User: The target is a YciI family protein from Microbacterium.

Target sequence: MDFLITAHDADDAIERRREHRPAHLENVRRVARGGHVRSAGAILDAEGQMVGSTLHVTFPSRRDLQAWLDSDPYTVGQVWQTVSVQEIRLANLSDPAPQ

Starting nanobody, numbered sequentially like the target: DVQLVESGGGLVNPGGSLRLSCAASGRTFEDYTHGWFRQAPGKEREFVVAIDWFGITRDAVSLEGRFTISRDNAKNTVYLQINSLRPEDTAVYYCASIQDEYINLSGFYRYVFYWGQGTLVTVSS

The two are predicted to dock like this:
Amino acid sequence: MDFLITAHDADDAIERRREHRPAHLENVRRVARGGHVRSAGAILDAEGQMVGSTLHVTFPSRRDLQAWLDSDPYTVGQVWQTVSVQEIRLANLSDPAPQ
Amino acid sequence: DVQLVESGGGLVNPGGSLRLSCAASGRTFEDYTHGWFRQAPGKEREFVVAIDWFGITRDAVSLEGRFTISRDNAKNTVYLQINSLRPEDTAVYYCASIQDEYINLSGFYRYVFYWGQGTLVTVSS
Repeated sequence: MDFLITAHDADDAIERRREHRPAHLENVRRVARGGHVRSAGAILDAEGQMVGSTLHVTFPSRRDLQAWLDSDPYTVGQVWQTVSVQEIRLANLSDPAPQ
Repeated sequence: DVQLVESGGGLVNPGGSLRLSCAASGRTFEDYTHGWFRQAPGKEREFVVAIDWFGITRDAVSLEGRFTISRDNAKNTVYLQINSLRPEDTAVYYCASIQDEYINLSGFYRYVFYWGQGTLVTVSS
């Protein structure tokens, strides 16, 4: 199942995000090596400051995904305050085969 | 609402072992991720280890596997086994429940941590 994750940092999390970022990236890389991550990145404000995260991931279920999210270094480090998880379907953007 | 009560702290010798318990009350213990955090004097509270509802665990890399979490859903209890204790492990240890509370119809949720009162572990030098 494909999921879109949008997470927003707590208002006071700038230094916590910096502190926990190496562990967070390793956690994402671990599941990326297993084929679970299609894209991931930081959400920026108008000044280019990181204020959140977005991930496009694939997991067997919403419950498997929640277990992974709950243990992420940005969760246990209290960087992420609010999160949205939505199931998505990817469009096929490949050019049509010639007739 | 969740109440968490830690026990099992005390004074131990270096190289020793200790087992902490965290009794949870309230509904839904088995539906959530639980963890242990610690706070040494003059330092910020830091993550130690967590366990999810599948029984899968995550620990802080800096602790090198000396800390093992387990859960007993029948007793609504989380345990922390601490091995090879060092003086730098001296801290107040806190049990936590990591919960997601939905805040709108769009499916956004807020992380809410429920904390115990803490139990002191002192490792003699």

All structures and binding outcomes here are computed, not measured.

The first step is F54L with G107T. Binder Phe54, in CDR2, packs against target Arg63, Asp64 and Ala67, while Gly107, in CDR3, grazes target Val83 and Ser84. Does the pair hurt or help?

Advisor: It hurts predicted binding badly. No reliable pose emerges, so contacts cannot show which substitution is responsible. The starting design remains the template.

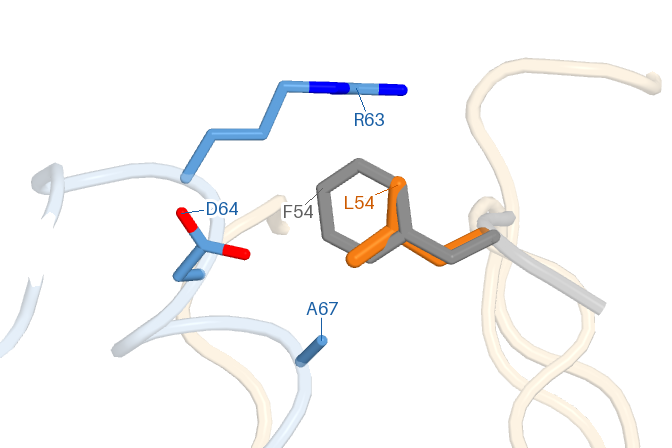
F54L overlaid on the template's pose near target Arg63, Asp64 and Ala67, with the old side chain gray, the new orange and target residues blue. In every panel, a dashed line is a polar contact in that particular model; only those that persist from model to model count as bonds in the text.

User: Is the binder improved by F54L, S106G and F108I? In CDR3, Ser106 has no steady contact, and Phe108 rests on target Val83 and Ser84.

Advisor: It appears not; predicted binding worsens sharply. Leu54 and Ile108 only brush the target, Gly106 stays clear, and binder Arg58 loses its hydrogen bond to target Ser71's backbone. Shrinking two aromatic side chains together may remove too much packing.

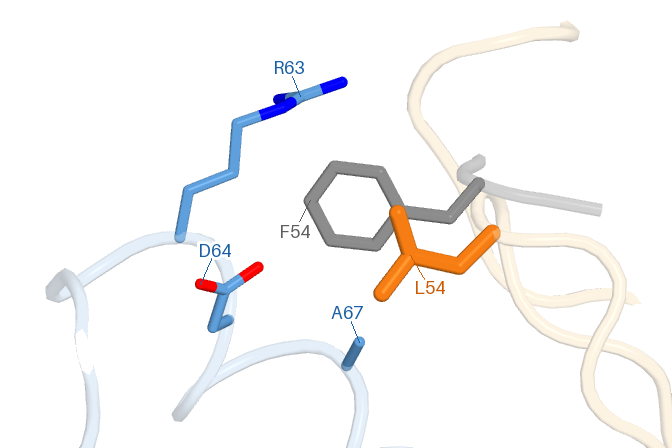
F54L beside target Arg63, Asp64 and Ala67.

User: Would W53M with R110E bind weaker or stronger? Binder Trp53 lies against target Arg63, Gln66 and Ala67, and Arg110 skims target Gln81 and Thr82.

Advisor: Much weaker, the prediction says. The variant has no dependable pose, leaving the lost ring and the reversed charge equally suspect.

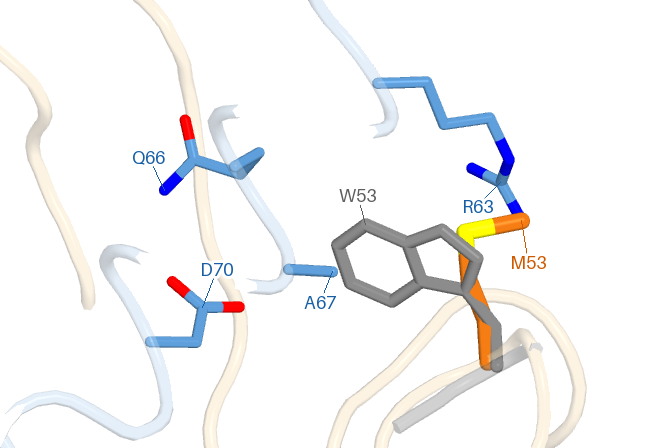
W53M overlaid on the template's pose near target Arg63, Gln66 and Ala67.

User: With D52N, R58V and G107T, is binding tightened or loosened? Binder Asp52 touches target Ala67. Arg58 hydrogen-bonds to target Asn27 and Ser71, close to the like charge of target Arg30.

Advisor: Greatly loosened in the model, with no convincing pose. Valine cannot reproduce arginine's hydrogen bonds, but that is only one possible cause.

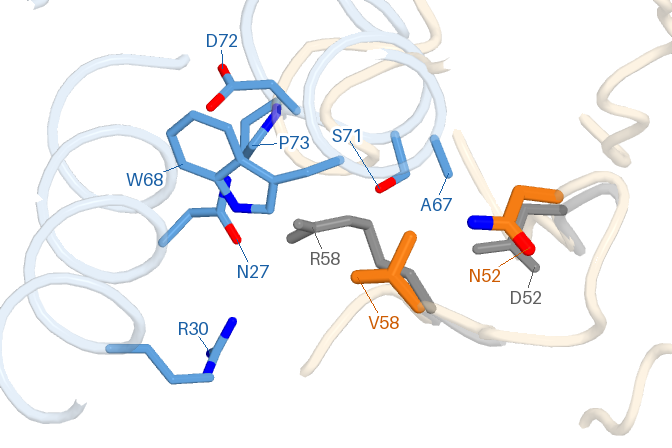
R58V and D52N overlaid on the template's pose near target Asn27, Ala67 and Ser71.

User: Do W53Y, Y109L and Y111I favour binding or disfavour it? Binder Tyr109 hydrogen-bonds to target Gln66 and packs on it and Val83. Tyr111 hydrogen-bonds to target Asp70 and Leu69's backbone, covering Asp70, Thr75 and Val83. The two also make backbone bonds to target Val83 and Gln81, respectively.

Advisor: They strongly disfavour predicted binding. The backbone bonds survive, and target Arg63 gains hydrogen bonds from Tyr53 and a salt bridge from binder Asp31. But Leu109 loses its packing, and Ile111, though still packed, cannot make the hydroxyl's bonds. The gains apparently fail to replace the two tyrosines.

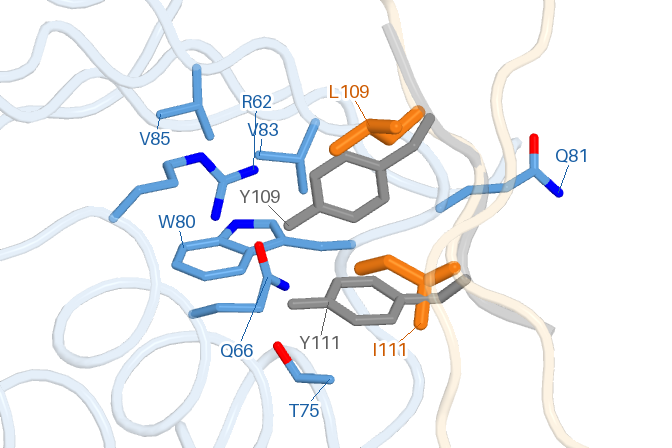
Y111I and Y109L among target Gln66, Thr75, Gln81 and Val83.

User: Do R58K, R110G and Y111W, at binder positions already described, make it stick better?

Advisor: No, predicted binding is far worse, and no pose is trustworthy. Tryptophan might crowd the tyrosine's site, or Gly110 might slacken the loop.

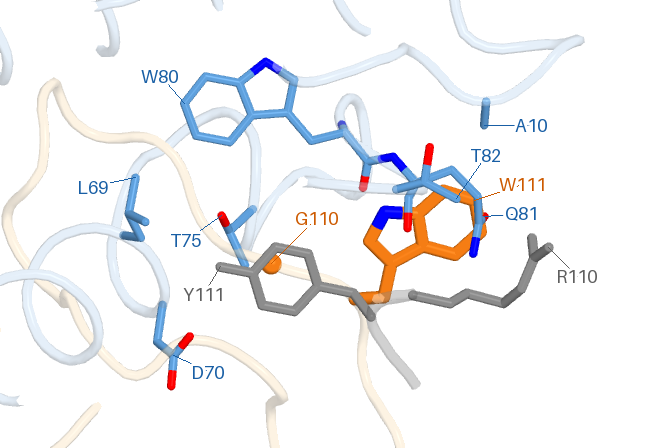
Y111W and R110G overlaid on the template's pose near target Leu69, Asp70 and Gln81.

User: Do F54L, R58V and E101V hurt or help? Binder Glu101, in CDR3, has no lasting target contact.

Advisor: They hurt heavily in the prediction. Two contacting CDR2 side chains shrink at once, but without a settled pose the cause stays open.

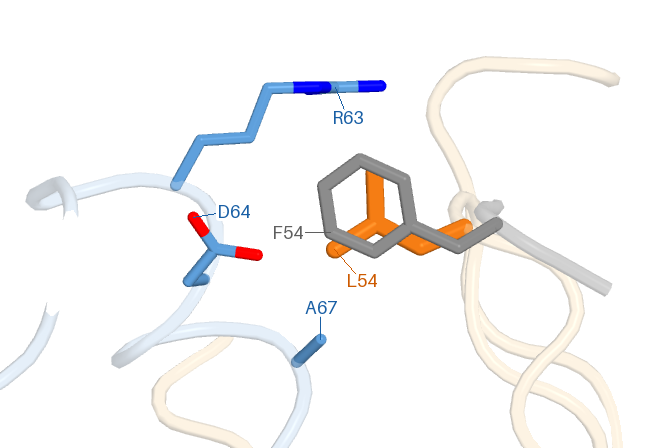
F54L overlaid on the template's pose near target Arg63, Asp64 and Ala67.

User: Is the binder improved by D100P with Y109F? Binder Asp100 grazes target Gln66, the residue Tyr109 hydrogen-bonds to.

Advisor: It appears so; predicted binding improves. Pro100 packs on target Gln66, and Phe109 keeps the ring packing and backbone bond without the hydroxyl. Binder Gly107 gains a backbone bond to target Val85, although binder Thr33 loses its hydrogen bond to target Asp70. Proline may stiffen CDR3 in a shape suited to the target's strand, though neither substitution is isolated. Both enter the template.

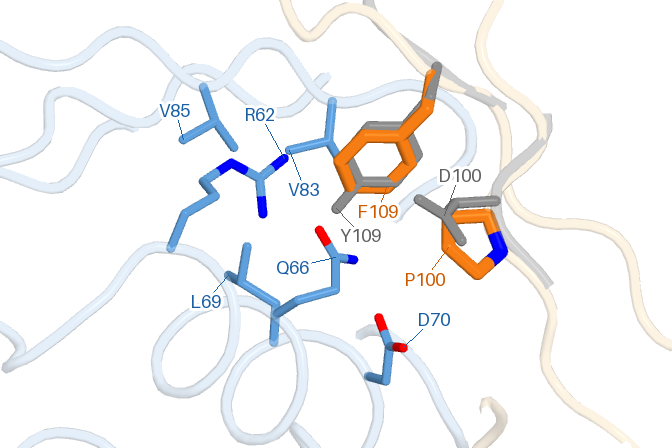
Y109F and D100P near target Gln66, Val83 and Val85.

User: Would D52N with F108I bind weaker or stronger than this template? Binder Asp52 still touches target Ala67, and Phe108 now spans target Thr82, Val83 and Ser84.

Advisor: Weaker, by the prediction. Asn52 hydrogen-bonds to target Ala67's backbone, but Ile108 packs only on Ser84, and binder Gly107 loses its bond to target Val85. A flat ring may cover this strand better than a branched chain.

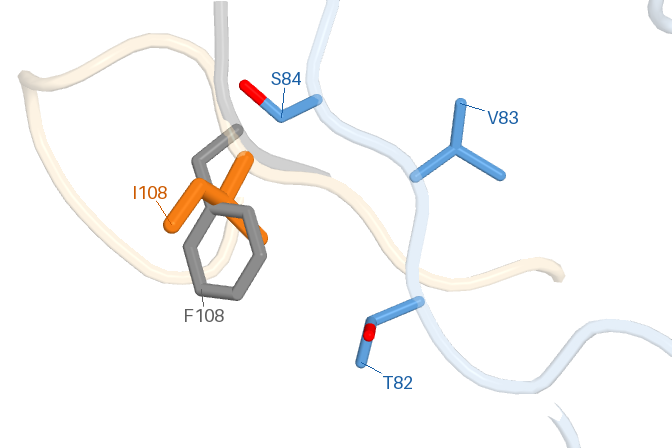
F108I beside target Thr82, Val83 and Ser84.

User: With R58V and F108I, is binding tightened or loosened? Binder Arg58 bonds to target Asn27 and Ser71's backbone, and leans on Ser71 and Pro73.

Advisor: Severely loosened, by the look of the prediction. No credible pose remains; trimming contacts in both loops together may be too much.

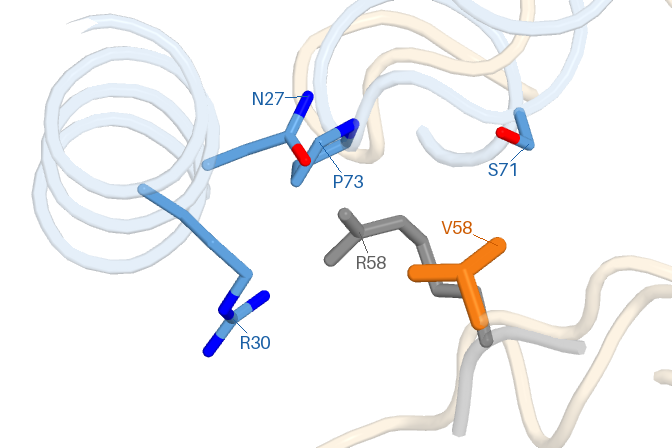
R58V overlaid on the template's pose near target Asn27, Ser71 and Pro73.

User: Do D52N, W53M and F54L favour binding or disfavour it? All three binder residues touch the target's helix around Ala67.

Advisor: They favour it in the model. Asn52 bonds to target Ala67's backbone, Met53 keeps tryptophan's packing partners, and Leu54 retains only Ala67. Binder Ile98 picks up target Val76, while Arg58 stops packing on Ser71. Removing a negative charge near target Asp64 and Asp70 may help. Each substitution appeared earlier in a poorer variant, so context evidently matters. All three join the template.

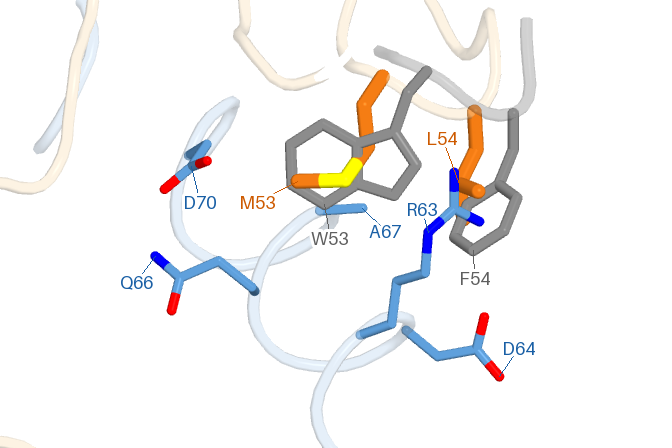
W53M and F54L against target Arg63, Gln66 and Ala67.

User: Do S106D, F109W and Y111F make the binder stick better? Its Ser106 now brushes target Val85 and Gln86, Phe109 packs on target Gln66 and Val83, and Tyr111 keeps its original bonds.

Advisor: No, predicted binding drops steeply. Asp106 has no steady contact, and Trp109 shifts toward target Arg62, Ser84 and Val85. Phe111 still packs but loses every hydrogen bond, and binder Gly107 and Tyr102 lose theirs to target Val85 and Arg62. The missing hydroxyl and bulkier ring may both unsettle CDR3.

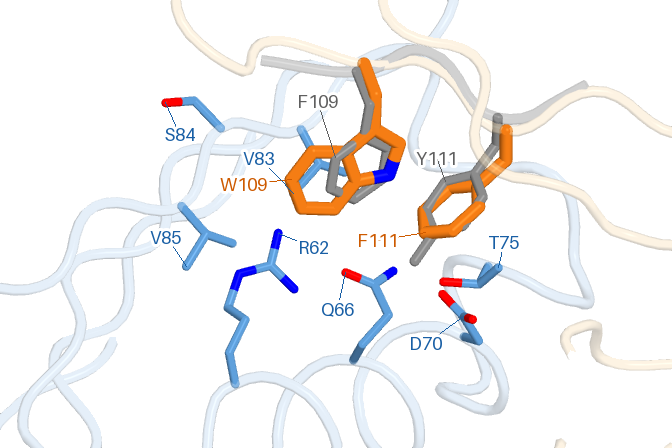
Y111F and F109W among target Arg62, Asp70, Val83 and Val85.

User: Does S106G with R110Y hurt or help? Binder Arg110 now rests on target Gln81.

Advisor: It hurts predicted binding greatly. With no reliable pose, and only modest contacts at stake, the interface offers no clear explanation.

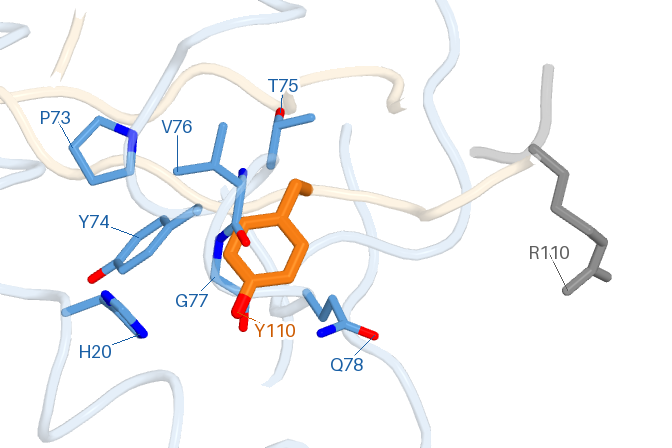
R110Y overlaid on the template's pose, with target His20, Tyr74 and Gln78.

User: Is the binder improved by G55D with G107T? Its Gly55 makes no steady contact, while Gly107 bonds to target Val85's backbone.

Advisor: It appears not; modelled binding is far worse, with no firm pose. Glycine permits backbone angles that other residues resist, and either loop might depend on that.

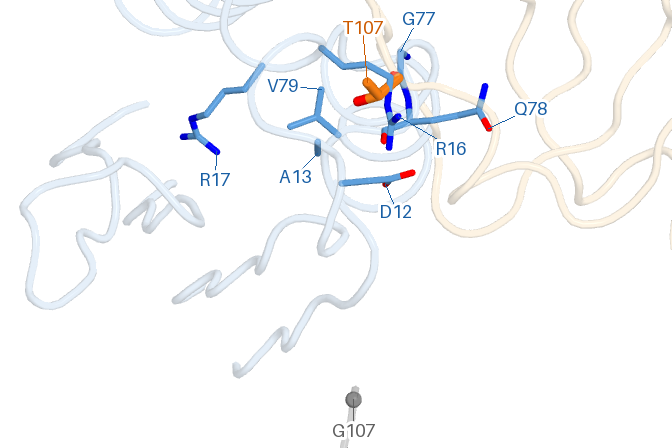
G107T overlaid on the template's pose, with target Arg16, Gln78 and Val79.

User: Would L54F, G107S and R110K bind weaker or stronger? Binder Leu54 touches only target Ala67.

Advisor: Much weaker is the expectation, again without a dependable pose. Every replacement of binder Gly107 so far has ended this way, suggesting little tolerance for a side chain there, though it never changes alone.

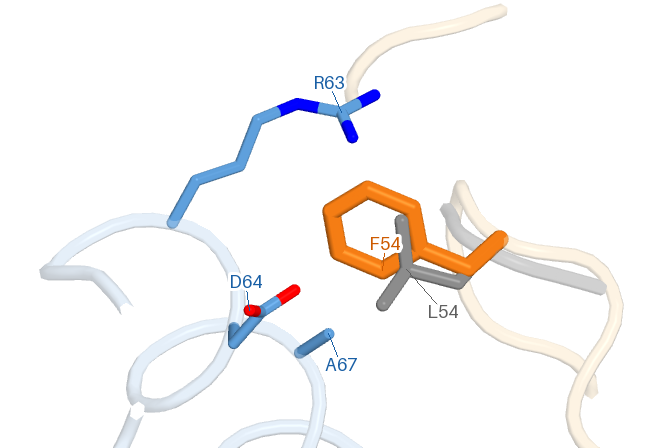
L54F overlaid on the template's pose near target Arg63, Asp64 and Ala67.

User: With N52A, R110G and Y111D, is binding tightened or loosened? These binder positions touch target Ala67, Gln81 and the Asp70 patch, respectively.

Advisor: Drastically loosened in the prediction, with no convincing pose. Aspartate would replace a well-packed ring with a negative charge beside target Asp70, a plausible cause among several.

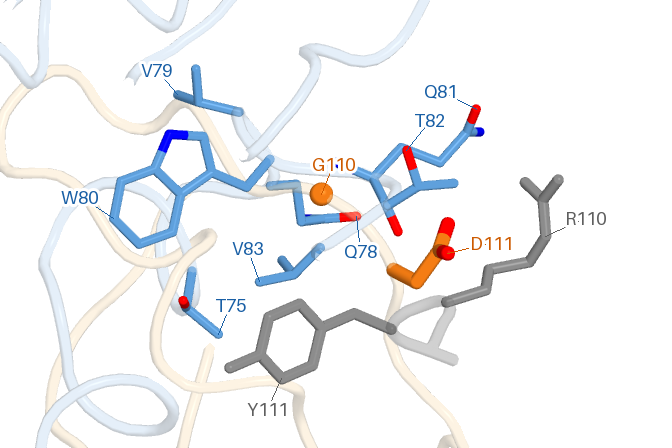
Y111D and R110G overlaid on the template's pose near target Thr75, Gln81 and Val83.

User: Does F108I with R110E favour binding or disfavour it? Binder Phe108 still covers target Thr82 to Ser84, and Arg110 touches Gln81.

Advisor: Neither, the prediction suggests. Ile108 only skims the strand, while Glu110 packs on and hydrogen-bonds to target Gln81, perhaps offsetting that loss. The template stays.

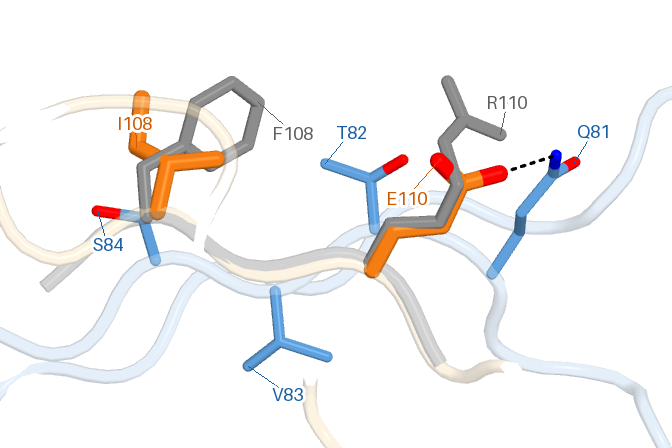
F108I and R110E along target Gln81, Thr82, Val83 and Ser84.

User: Does R58V with R110E make the binder stick better? Its Arg58 still bonds to target Asn27 and Ser71, near Arg30.

Advisor: No, predicted binding stays roughly where it was. Val58 packs on target Ser71 and Val76, Glu110 on Thr82, and binder Asn52 gains a hydrogen bond to Ser71. That bond and relief from charge repulsion may compensate here for losing arginine. The template stays.

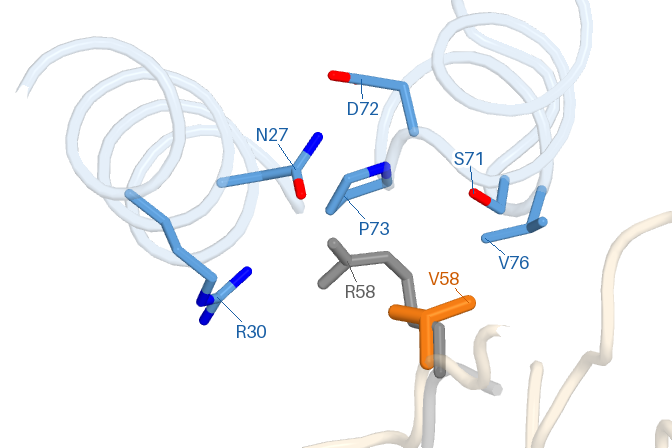
R58V among target Asn27, Arg30, Ser71 and Val76.

User: Which design is best overall?

Advisor: The template carrying D52N, W53M, F54L, D100P and Y109F is predicted to bind far better than the start, with a confidently modelled interface.

Final sequence: DVQLVESGGGLVNPGGSLRLSCAASGRTFEDYTHGWFRQAPGKEREFVVAINMLGITRDAVSLEGRFTISRDNAKNTVYLQINSLRPEDTAVYYCASIQPEYINLSGFFRYVFYWGQGTLVTVSS

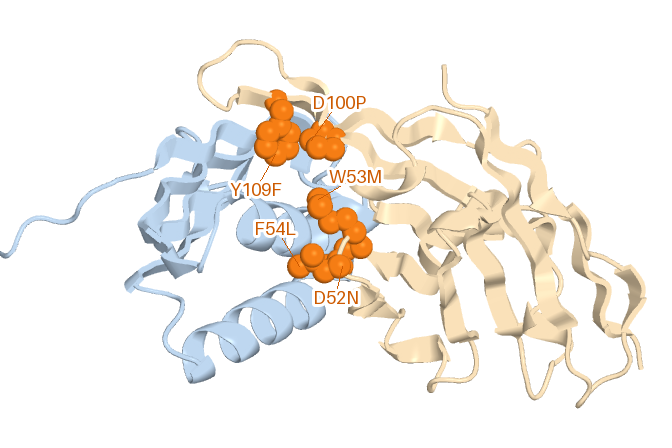
The final complex, with the target pale blue, the binder pale orange and changed side chains as orange spheres.

User: What does this target want from a binder?

Advisor: The predictions favour a CDR3 whose backbone, at binder positions 107, 109 and 111, pairs with target Val85, Val83 and Gln81. They favour glycine at 107, phenylalanine at 108 and 109, and proline at 100. Tyrosine suits 111, where its ring packs and its hydroxyl reaches target Leu69 and Asp70.

Around target Ala67, they favour a neutral hydrogen-bonding residue at binder position 52 and medium-sized hydrophobic chains at 53 and 54, taken together. Binder Phe37, Phe47, Ile98 and Phe113 cover target Val76. Arginine fits at binder positions 58 and 110, although valine and glutamate there are tolerated as a pair.

The predictions argue against replacing binder Gly107 or Tyr111, or putting leucine or tryptophan at 109. Since substitutions always come in groups, these preferences remain inferences.